Side-chain substitutions in a nanobody against a TRASH domain protein

The starting design is a nanobody modelled against a TRASH domain-containing protein from Lachnospiraceae. It rests on a largely helical surface, mainly through its CDR2 loop, with support from CDR3. All structures and binding effects described here come from computation rather than measurement.

Target sequence: MKEAHCKHCGKRIYNDEIALNIKIFGKQVGYIRCYDCLSEFLGCKSDKLRKTSLFYKNTGCSIFQVKYTYEGEPNE

Starting nanobody: QVQLQESGGGLVQPGGSLRLSCAASGTNVKDAALGWYRQAPGKERELVASIITDLLINYAESVEGRFTISRDNVKNTLYLQMNSLKPEDTAMYYCRDFRYNSWGQGTQVTVSS

A model of the two together, with the target as the first chain:
């Protein structure tokens, strides 16, 4: 798997960020934002976005079960 | 093709209430990431409220506690309930579908002092 980066700010992003973007925008959009840039775009706090990703992942949302990138330790 | 049509704006006294509606077609509001924006004369368009998923509902600080965003999946309509209106809330209000970057034509809200 290749590394993924935020389309807006260029920072390294991880699987749960990609999954949340897909959950929100659908796979066809192609513009993947990190939590901080999603926060600015959508008007939500980054912490709330991270917690929402964790909730979806822990409750079995299939989008969050797919591997999209090299897995490293996500920042909480 | 996504189409959004706002309604429910009007003239109201300070402290009054209005409910804005945004009727959608070409998208299902139950699955959509949606928001309300407003633009006052001479100002940039600003986000007022968003419902991104059922778990991600957000408000601008200036309207928190006074406005409520919601959707009716049967009528395929997004709502903005606006209570305790202030002159500063006077603006053209637009709904937006974030997935398709689609905008409505807007509905005017005027709060007279």
């Amino acid at each position: 798997m290749k590394e993924a980066h935020c389309k807006h700010c260029g920072k390294r992003i991880y699987n749960d960020e990609i999954a949340l973007n897909i959950k929100i925008f659908g796979k066809q959009v192609g513009y993947i934002r990190c939590y901080d840039c999603l926060s600015e775009f959508l008007g939500c706090k980054s912490d709330k976005l991270r917690k929402t990703s964790l909730f979806y992942k822990n409750t079995g949302c299939s989008i969050f079960q797919v591997k999209y990138t090299y897995e490293g330790e996500p920042n909480e | 093709q996504v189409q959004l049509q706002e309604s429910g704006g009007g003239l109201v006294q300070p402290g009054g209430s209005l409910r804005l509606s945004c009727a959608a077609s070409g998208t299902n509001v139950k699955d959509a990431a949606l928001g309300w924006y407003r633009q006052a004369p001479g100002k940039e368009r600003e986000l007022v409220a968003s419902i991104i998923t059922d778990l991600l509902i957000n408000y601008a600080e200036s309207v928190e506690g006074r406005f409520t965003i919601s959707r009716d999946n049967v009528k395929n309509t997004l709502y903005l309930q606006m209570n305790s209106l202030k002159p500063e809330d006077t603006a053209m209000y637009y709904c937006r579908d974030f997935r398709y970057n689609s905008w409505g034509q807007g509905t005017q809200v005027t709060v007279s002092s």

Numbering is sequential along each chain, not by an antibody scheme, and residues belong to the nanobody unless marked as the target's. In CDR2, Ile52, Leu55 and Leu56 provide nonpolar packing, Thr53 hydrogen-bonds to target Tyr56, and the Ile57 backbone bonds to target Lys48. In CDR3, Phe98 lies against target Phe41 and Leu42, and Arg99 against target Phe25. Each trial modifies the best design so far, called the baseline.

In trial 1, p.Ile52Leu with p.Asp54Glu appears favorable to predicted binding. Leu52 packs against target Ile24 and Leu42, as isoleucine did. Asp54 had no steady contact, whereas Glu54 forms a salt bridge with target Lys23 and both hydrogen-bonds to and packs against target Tyr56. Thr53 also gains contact with target Ile24, while Arg99 loses its bond to that residue's backbone. Glutamate's extra methylene plausibly brings the charge within reach, although the two effects are not separated. Both substitutions enter the baseline.

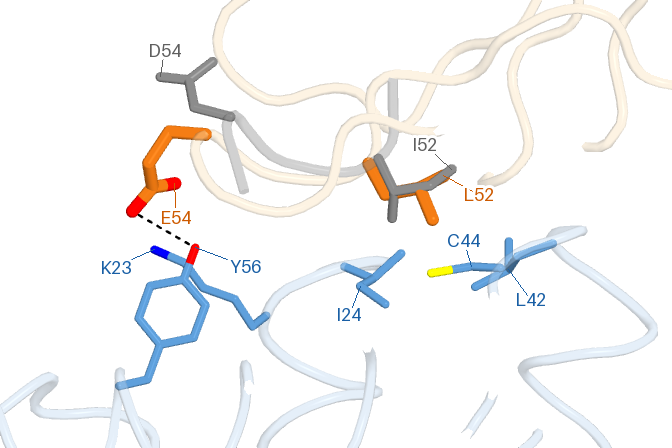
Positions of p.Ile52Leu and p.Asp54Glu near target Lys23, Ile24, Leu42 and Tyr56, with old side chains gray, new ones orange and target residues blue. The close-ups each come from a single predicted structure, whose polar contacts are dashed; the text goes by what most predictions agree on, which may be fewer bonds.

Trial 2 makes p.Thr53Ser, and relative to the baseline, predicted binding deteriorates. Serine keeps the hydrogen bond to target Tyr56 but, lacking threonine's methyl group, no longer packs against target Ile24. A hydroxyl alone seems insufficient, and Thr53 stays.

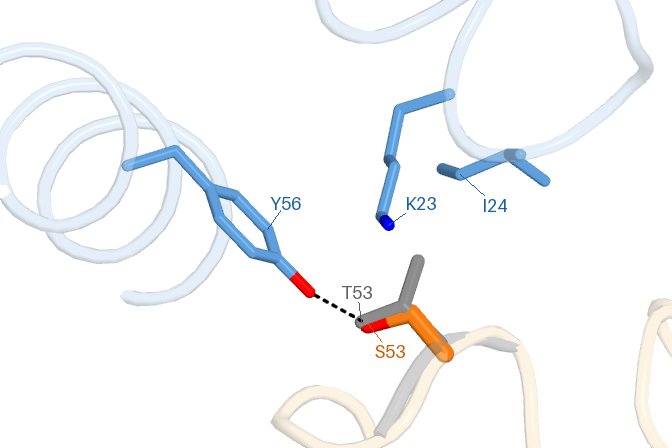
The p.Thr53Ser site with target Lys23, Ile24 and Tyr56.

Trial 3 pairs p.Leu52Val with p.Glu54Phe and is computed to be strongly destabilizing for binding. Val52 still touches target Ile24 and Leu42. Phe54 packs against target Phe55 and Tyr56 but can form neither the salt bridge nor the hydrogen bond. Those losses are a likely cause, though the smaller valine may contribute.

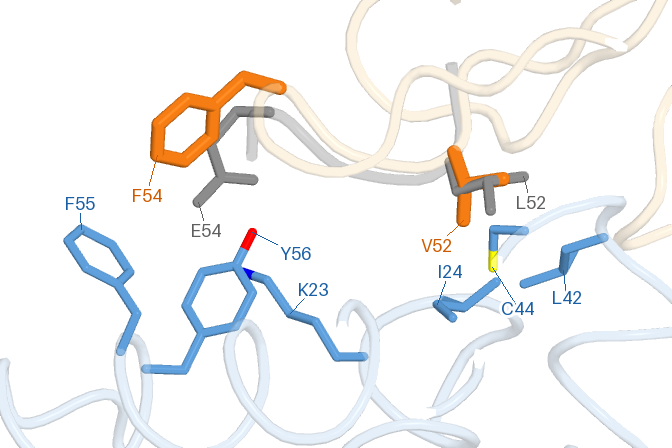
Substitutions p.Leu52Val and p.Glu54Phe beside target Lys23, Ile24, Leu42, Phe55 and Tyr56.

The trial 4 mutant carries p.Leu56Lys and p.Ile57Thr, and its predicted binding is greatly diminished. Leu56 lay among target Ile24, Lys48, Leu49 and Thr52; lysine keeps only Thr52 of these and adds target Phe55. Thr57 preserves the backbone bond to target Lys48. Suspicion falls on the positive charge in a largely nonpolar site beside a target lysine, but neither change is tested alone.

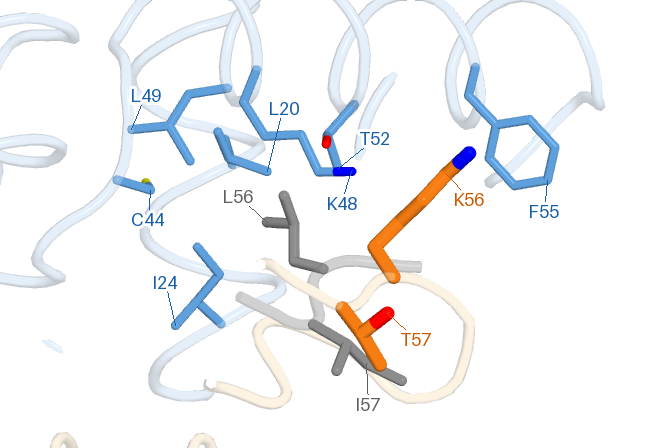
Substitutions p.Leu56Lys and p.Ile57Thr with target Ile24, Lys48, Leu49, Thr52 and Phe55.

In trial 5, p.Leu52Tyr with p.Leu56Arg is predicted to be highly detrimental to binding. The variant has no reliable placement on the target, so its contacts cannot be read. Both leucines packed against target Ile24, and larger, more polar replacements may not fit there.

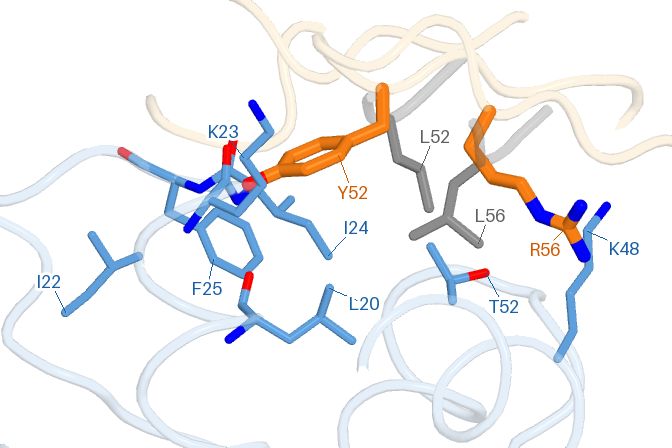
Substitutions p.Leu52Tyr and p.Leu56Arg laid onto the baseline's pose, near target Ile24, Phe25, Lys48 and Thr52.

Once p.Asp31Tyr is introduced in trial 6, the modelled interaction persists essentially unaltered. This CDR1 position makes no steady contact with either side chain, which probably explains its indifference. Asp31 is retained.

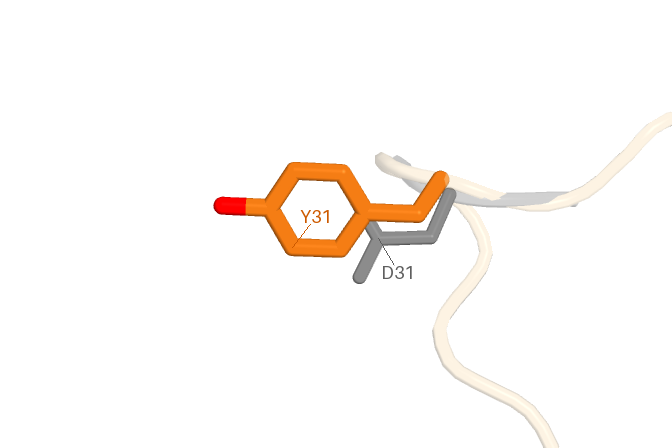
The p.Asp31Tyr site, with no target residue close enough to be drawn.

Trial 7 introduces p.Thr53Leu, which seems unfavorable to predicted binding. Leucine packs against target Lys23, Ile24 and Tyr56 but has no hydroxyl to bond with the tyrosine. The Glu54 salt bridge also disappears, as does the contact of Leu56 with target Leu49. Added packing apparently fails to repay these losses.

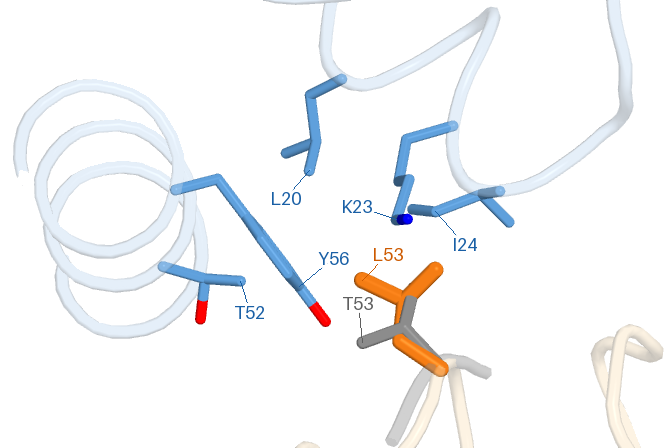
The p.Thr53Leu site among target Lys23, Ile24 and Tyr56.

With p.Thr53Val and p.Asn58Ile in trial 8, computed binding falls far below the baseline. No dependable pose emerges. Both substitutions remove hydrogen-bonding groups: Thr53 bonded to target Tyr56, and Asn58 bonded to target Lys48 while packing on target Cys44. This trial cannot apportion the loss.

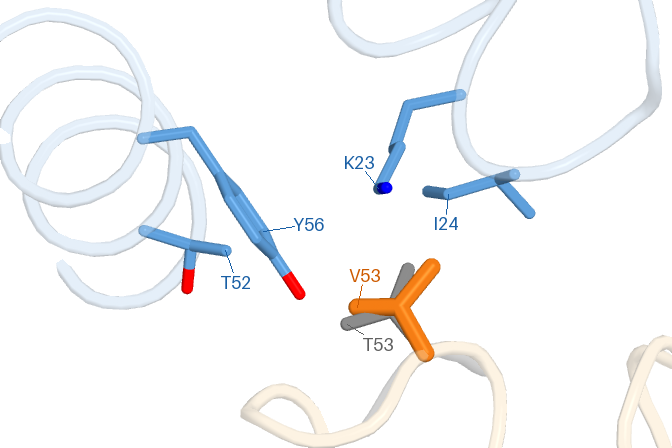
The p.Thr53Val substitution near target Lys23, Ile24 and Tyr56.

Trial 9 combines p.Ser50Gln and p.Leu55Pro, and the predicted effect on binding is destabilizing. Ser50 only grazed target Leu42, whereas glutamine hydrogen-bonds to its backbone. Pro55 keeps leucine's contacts with target Phe55 and Tyr56, yet the Glu54 salt bridge is lost, along with Leu56's packing on target Leu49. Proline's constrained backbone may shift its neighbors, though glutamine could share responsibility.

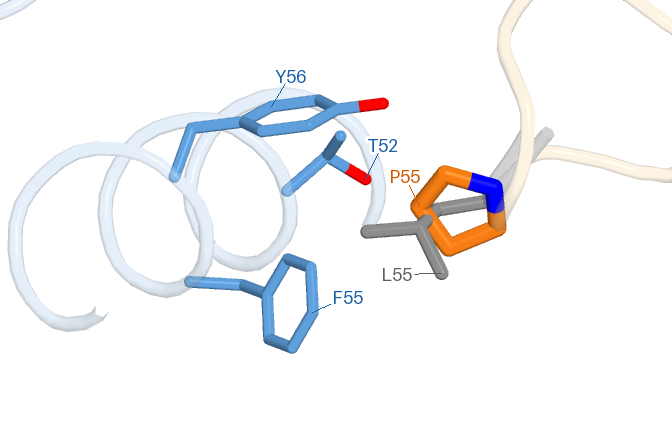
The p.Leu55Pro substitution beside target Thr52, Phe55 and Tyr56.

The trial 10 mutant, p.Thr53Val alone, shows sharply diminished binding in the model. Valine is nearly threonine's shape, with a methyl in place of the hydroxyl. It packs against target Lys23, Ile24 and Tyr56, but the hydrogen bond and the neighboring Glu54 salt bridge both vanish. Taken with serine and leucine, this suggests that position 53 needs both a hydroxyl and some compact bulk. The contacts do not explain why valine fares worse than leucine.

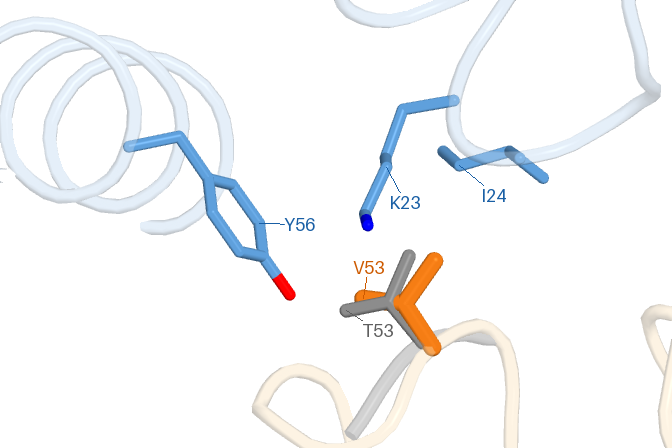
The p.Thr53Val site with target Lys23, Ile24 and Tyr56.

For binding to the target, p.Leu52Asp with p.Thr53Asp in trial 11 is expected to be severely detrimental. The model finds no convincing arrangement of the complex. Adjacent carboxylates replace side chains that packed on target Ile24 and, for Leu52, target Leu42, and shielding such charges from water is probably costly.

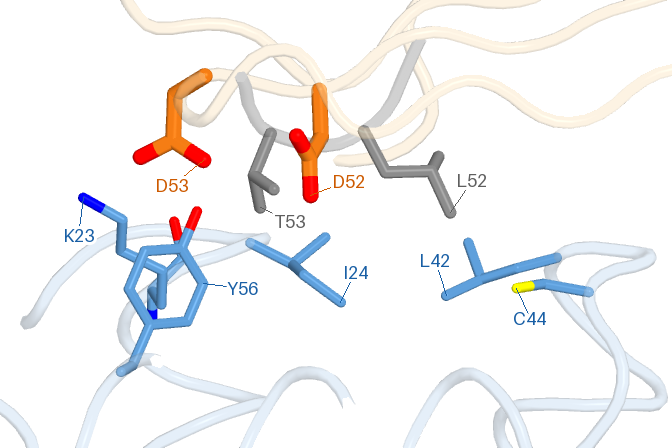
Substitutions p.Leu52Asp and p.Thr53Asp laid onto the baseline's pose, near target Lys23, Ile24, Leu42 and Tyr56.

Once trial 12 introduces p.Leu56Trp, the predicted interaction weakens greatly, and the pose becomes uncertain. Tryptophan is hydrophobic, but its rigid double ring may be too large for the space leucine fills among target Ile24, Lys48, Leu49 and Thr52.

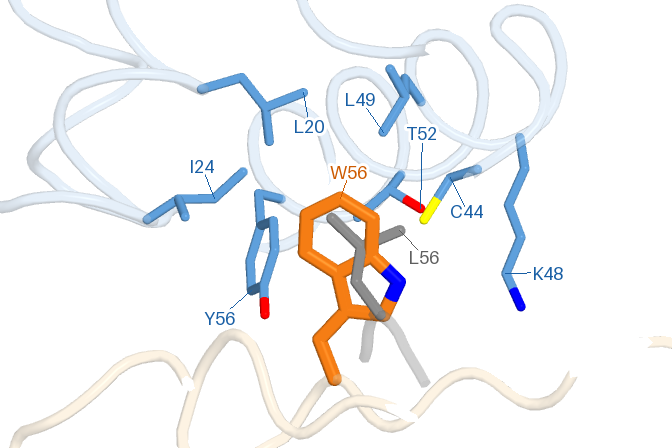
The p.Leu56Trp site among target Ile24, Lys48, Leu49 and Thr52.

In trial 13, p.Leu52Ile with p.Asn58Lys appears very unfavorable to predicted binding. The restored Ile52 touches the same target residues as leucine. Lys58 gives up target Cys44 and Lys48 to pack on target Gly43 and bond to its backbone, and the Glu54 salt bridge is lost. Repulsion from target Lys48 is plausible, but the reversion at position 52 may also matter.

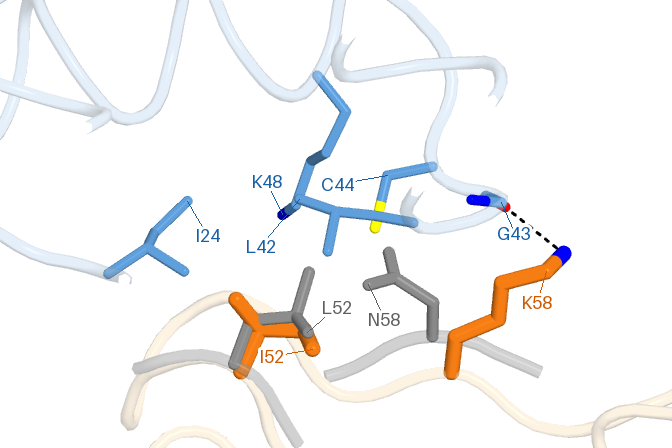
Substitutions p.Leu52Ile and p.Asn58Lys with target Ile24, Leu42, Gly43, Cys44 and Lys48.

Trial 14 makes p.Asn58Asp, and predicted binding stays about level with the baseline. The hydrogen bond to target Lys48 becomes a salt bridge, while packing on target Cys44 is lost. The changes may roughly cancel, and Asn58 remains.

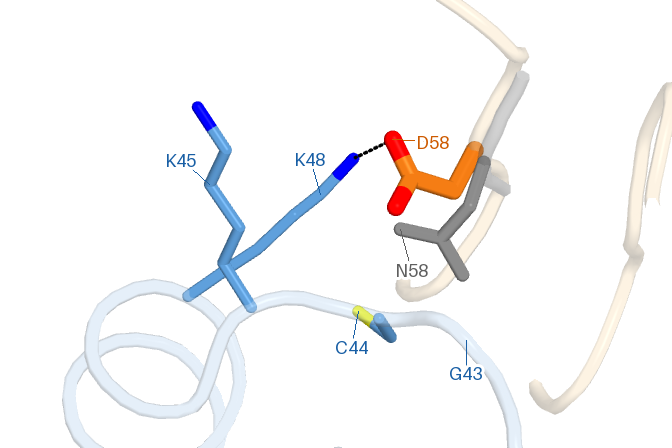
The p.Asn58Asp site near target Cys44 and Lys48.

Trial 15 tests p.Glu54Tyr, which is computed to destabilize binding markedly. Tyrosine packs on target Tyr56 but makes neither the hydrogen bond to it nor the salt bridge to target Lys23, and Thr53 loses contact with target Ile24. This single change supports the inference that a ring cannot stand in for glutamate's well-placed carboxylate.

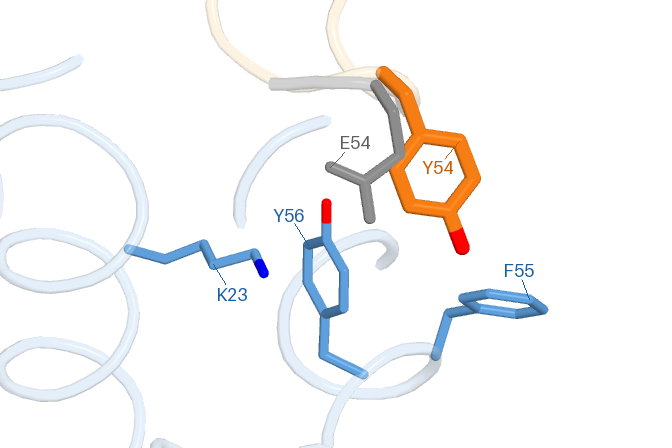
The p.Glu54Tyr site beside target Lys23, Phe55 and Tyr56.

In the trial 16 mutant, with p.Ala33Lys and p.Leu56Phe, modelled binding is much diminished. No trustworthy pose is found. Ala33 in CDR1 only brushed target Ile24, so lysine brings length and charge near a nonpolar surface, while Phe56 puts a ring in leucine's place. Either could disrupt the fit.

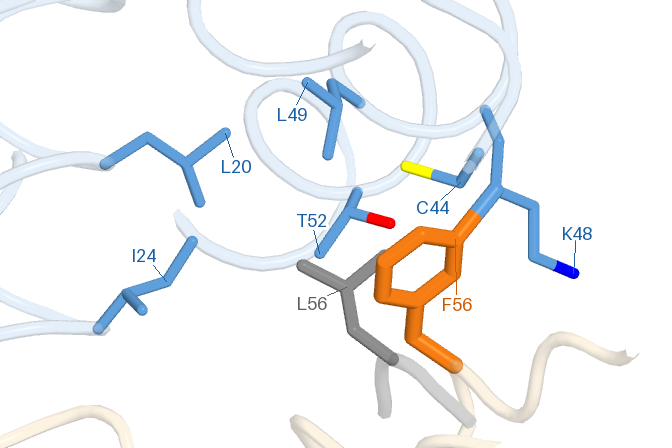
The p.Leu56Phe substitution among target Ile24, Lys48, Leu49 and Thr52.

In trial 17, p.Asn58Ser is predicted to be detrimental to binding. Serine keeps the packing on target Cys44 but loses the bond to target Lys48, probably because it is too short. Since aspartate is tolerated, reaching the lysine seems to matter more than touching the cysteine.

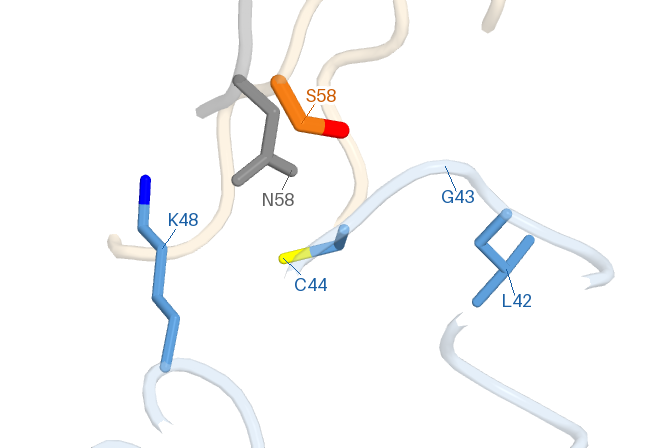
The p.Asn58Ser site near target Cys44 and Lys48.

Once p.Leu55Ile is introduced in trial 18, the predicted interaction strengthens. Isoleucine keeps the contacts with target Phe55 and Tyr56 and adds target Thr52. Thr53 meanwhile trades packing on target Ile24 for target Tyr56, so its Ile24 contact is evidently dispensable. Branching nearer the backbone may fit this helix face better at no change in size. Ile55 joins the baseline.

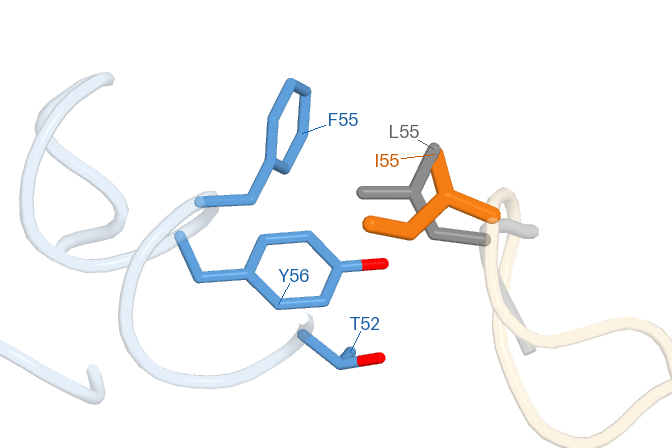
The p.Leu55Ile site against target Thr52, Phe55 and Tyr56.

In trial 19, p.Leu52Phe with p.Leu56Gly seems strongly unfavorable to predicted binding, and the complex cannot be placed with confidence. In this baseline, Leu52 packs on target Leu42, and Leu56 on target Cys44, Lys48 and Thr52. Phenylalanine may crowd the first site, while glycine would empty the second and loosen the loop.

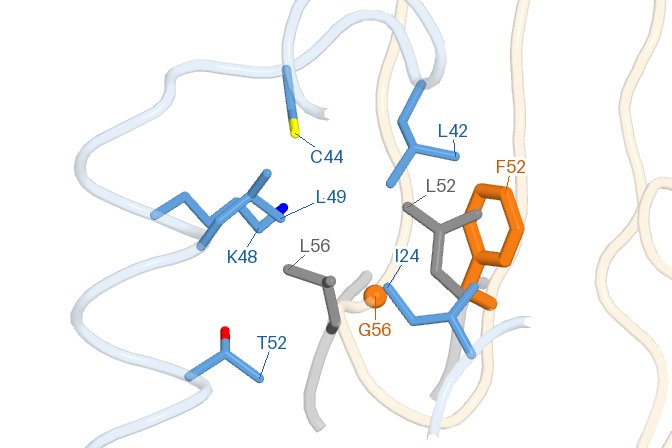
Substitutions p.Leu52Phe and p.Leu56Gly with target Leu42, Cys44, Lys48 and Thr52.

The best design overall is that of trial 18, carrying p.Ile52Leu, p.Asp54Glu and p.Leu55Ile. Its predicted binding is far better than that of the starting design, although the modelled interface is only moderately confident.

Final nanobody: QVQLQESGGGLVQPGGSLRLSCAASGTNVKDAALGWYRQAPGKERELVASILTEILINYAESVEGRFTISRDNVKNTLYLQMNSLKPEDTAMYYCRDFRYNSWGQGTQVTVSS

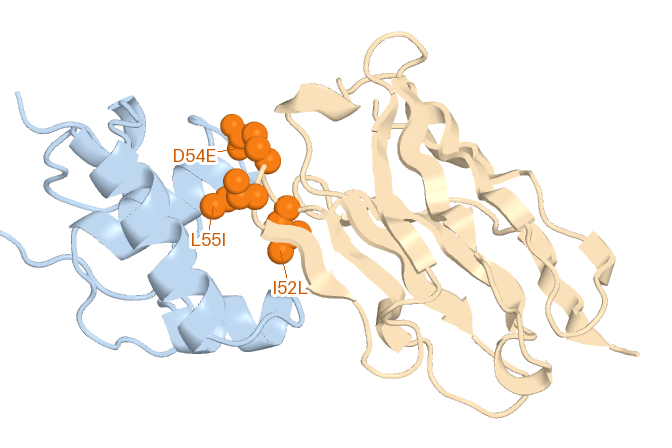
The final complex, with the target pale blue, the nanobody pale orange and the side chains that differ from the start shown as orange spheres.

Against this target, the predictions favor a CDR2 that combines medium-sized aliphatic side chains with precisely placed polar groups. They favor leucine at 52 against target Leu42, isoleucine at 55 against target Thr52, Phe55 and Tyr56, and leucine at 56 between target Cys44, Lys48 and Thr52. The preferred polar residues are Thr53, bonding to target Tyr56; Glu54, reaching target Lys23 and Tyr56; and asparagine or aspartate at 58, engaging target Lys48. The Ile57 backbone also holds target Lys48, while Phe98 and Arg99, never varied, cover target Leu42 and Phe25.

The predictions disfavor losing either the hydroxyl or the methyl of Thr53, placing a ring at 54, shortening 58 to serine, and putting tryptophan at 56. Other aromatic or charged residues at 52 and 56, and lysine at 58, also look best avoided, although that evidence comes only from paired substitutions.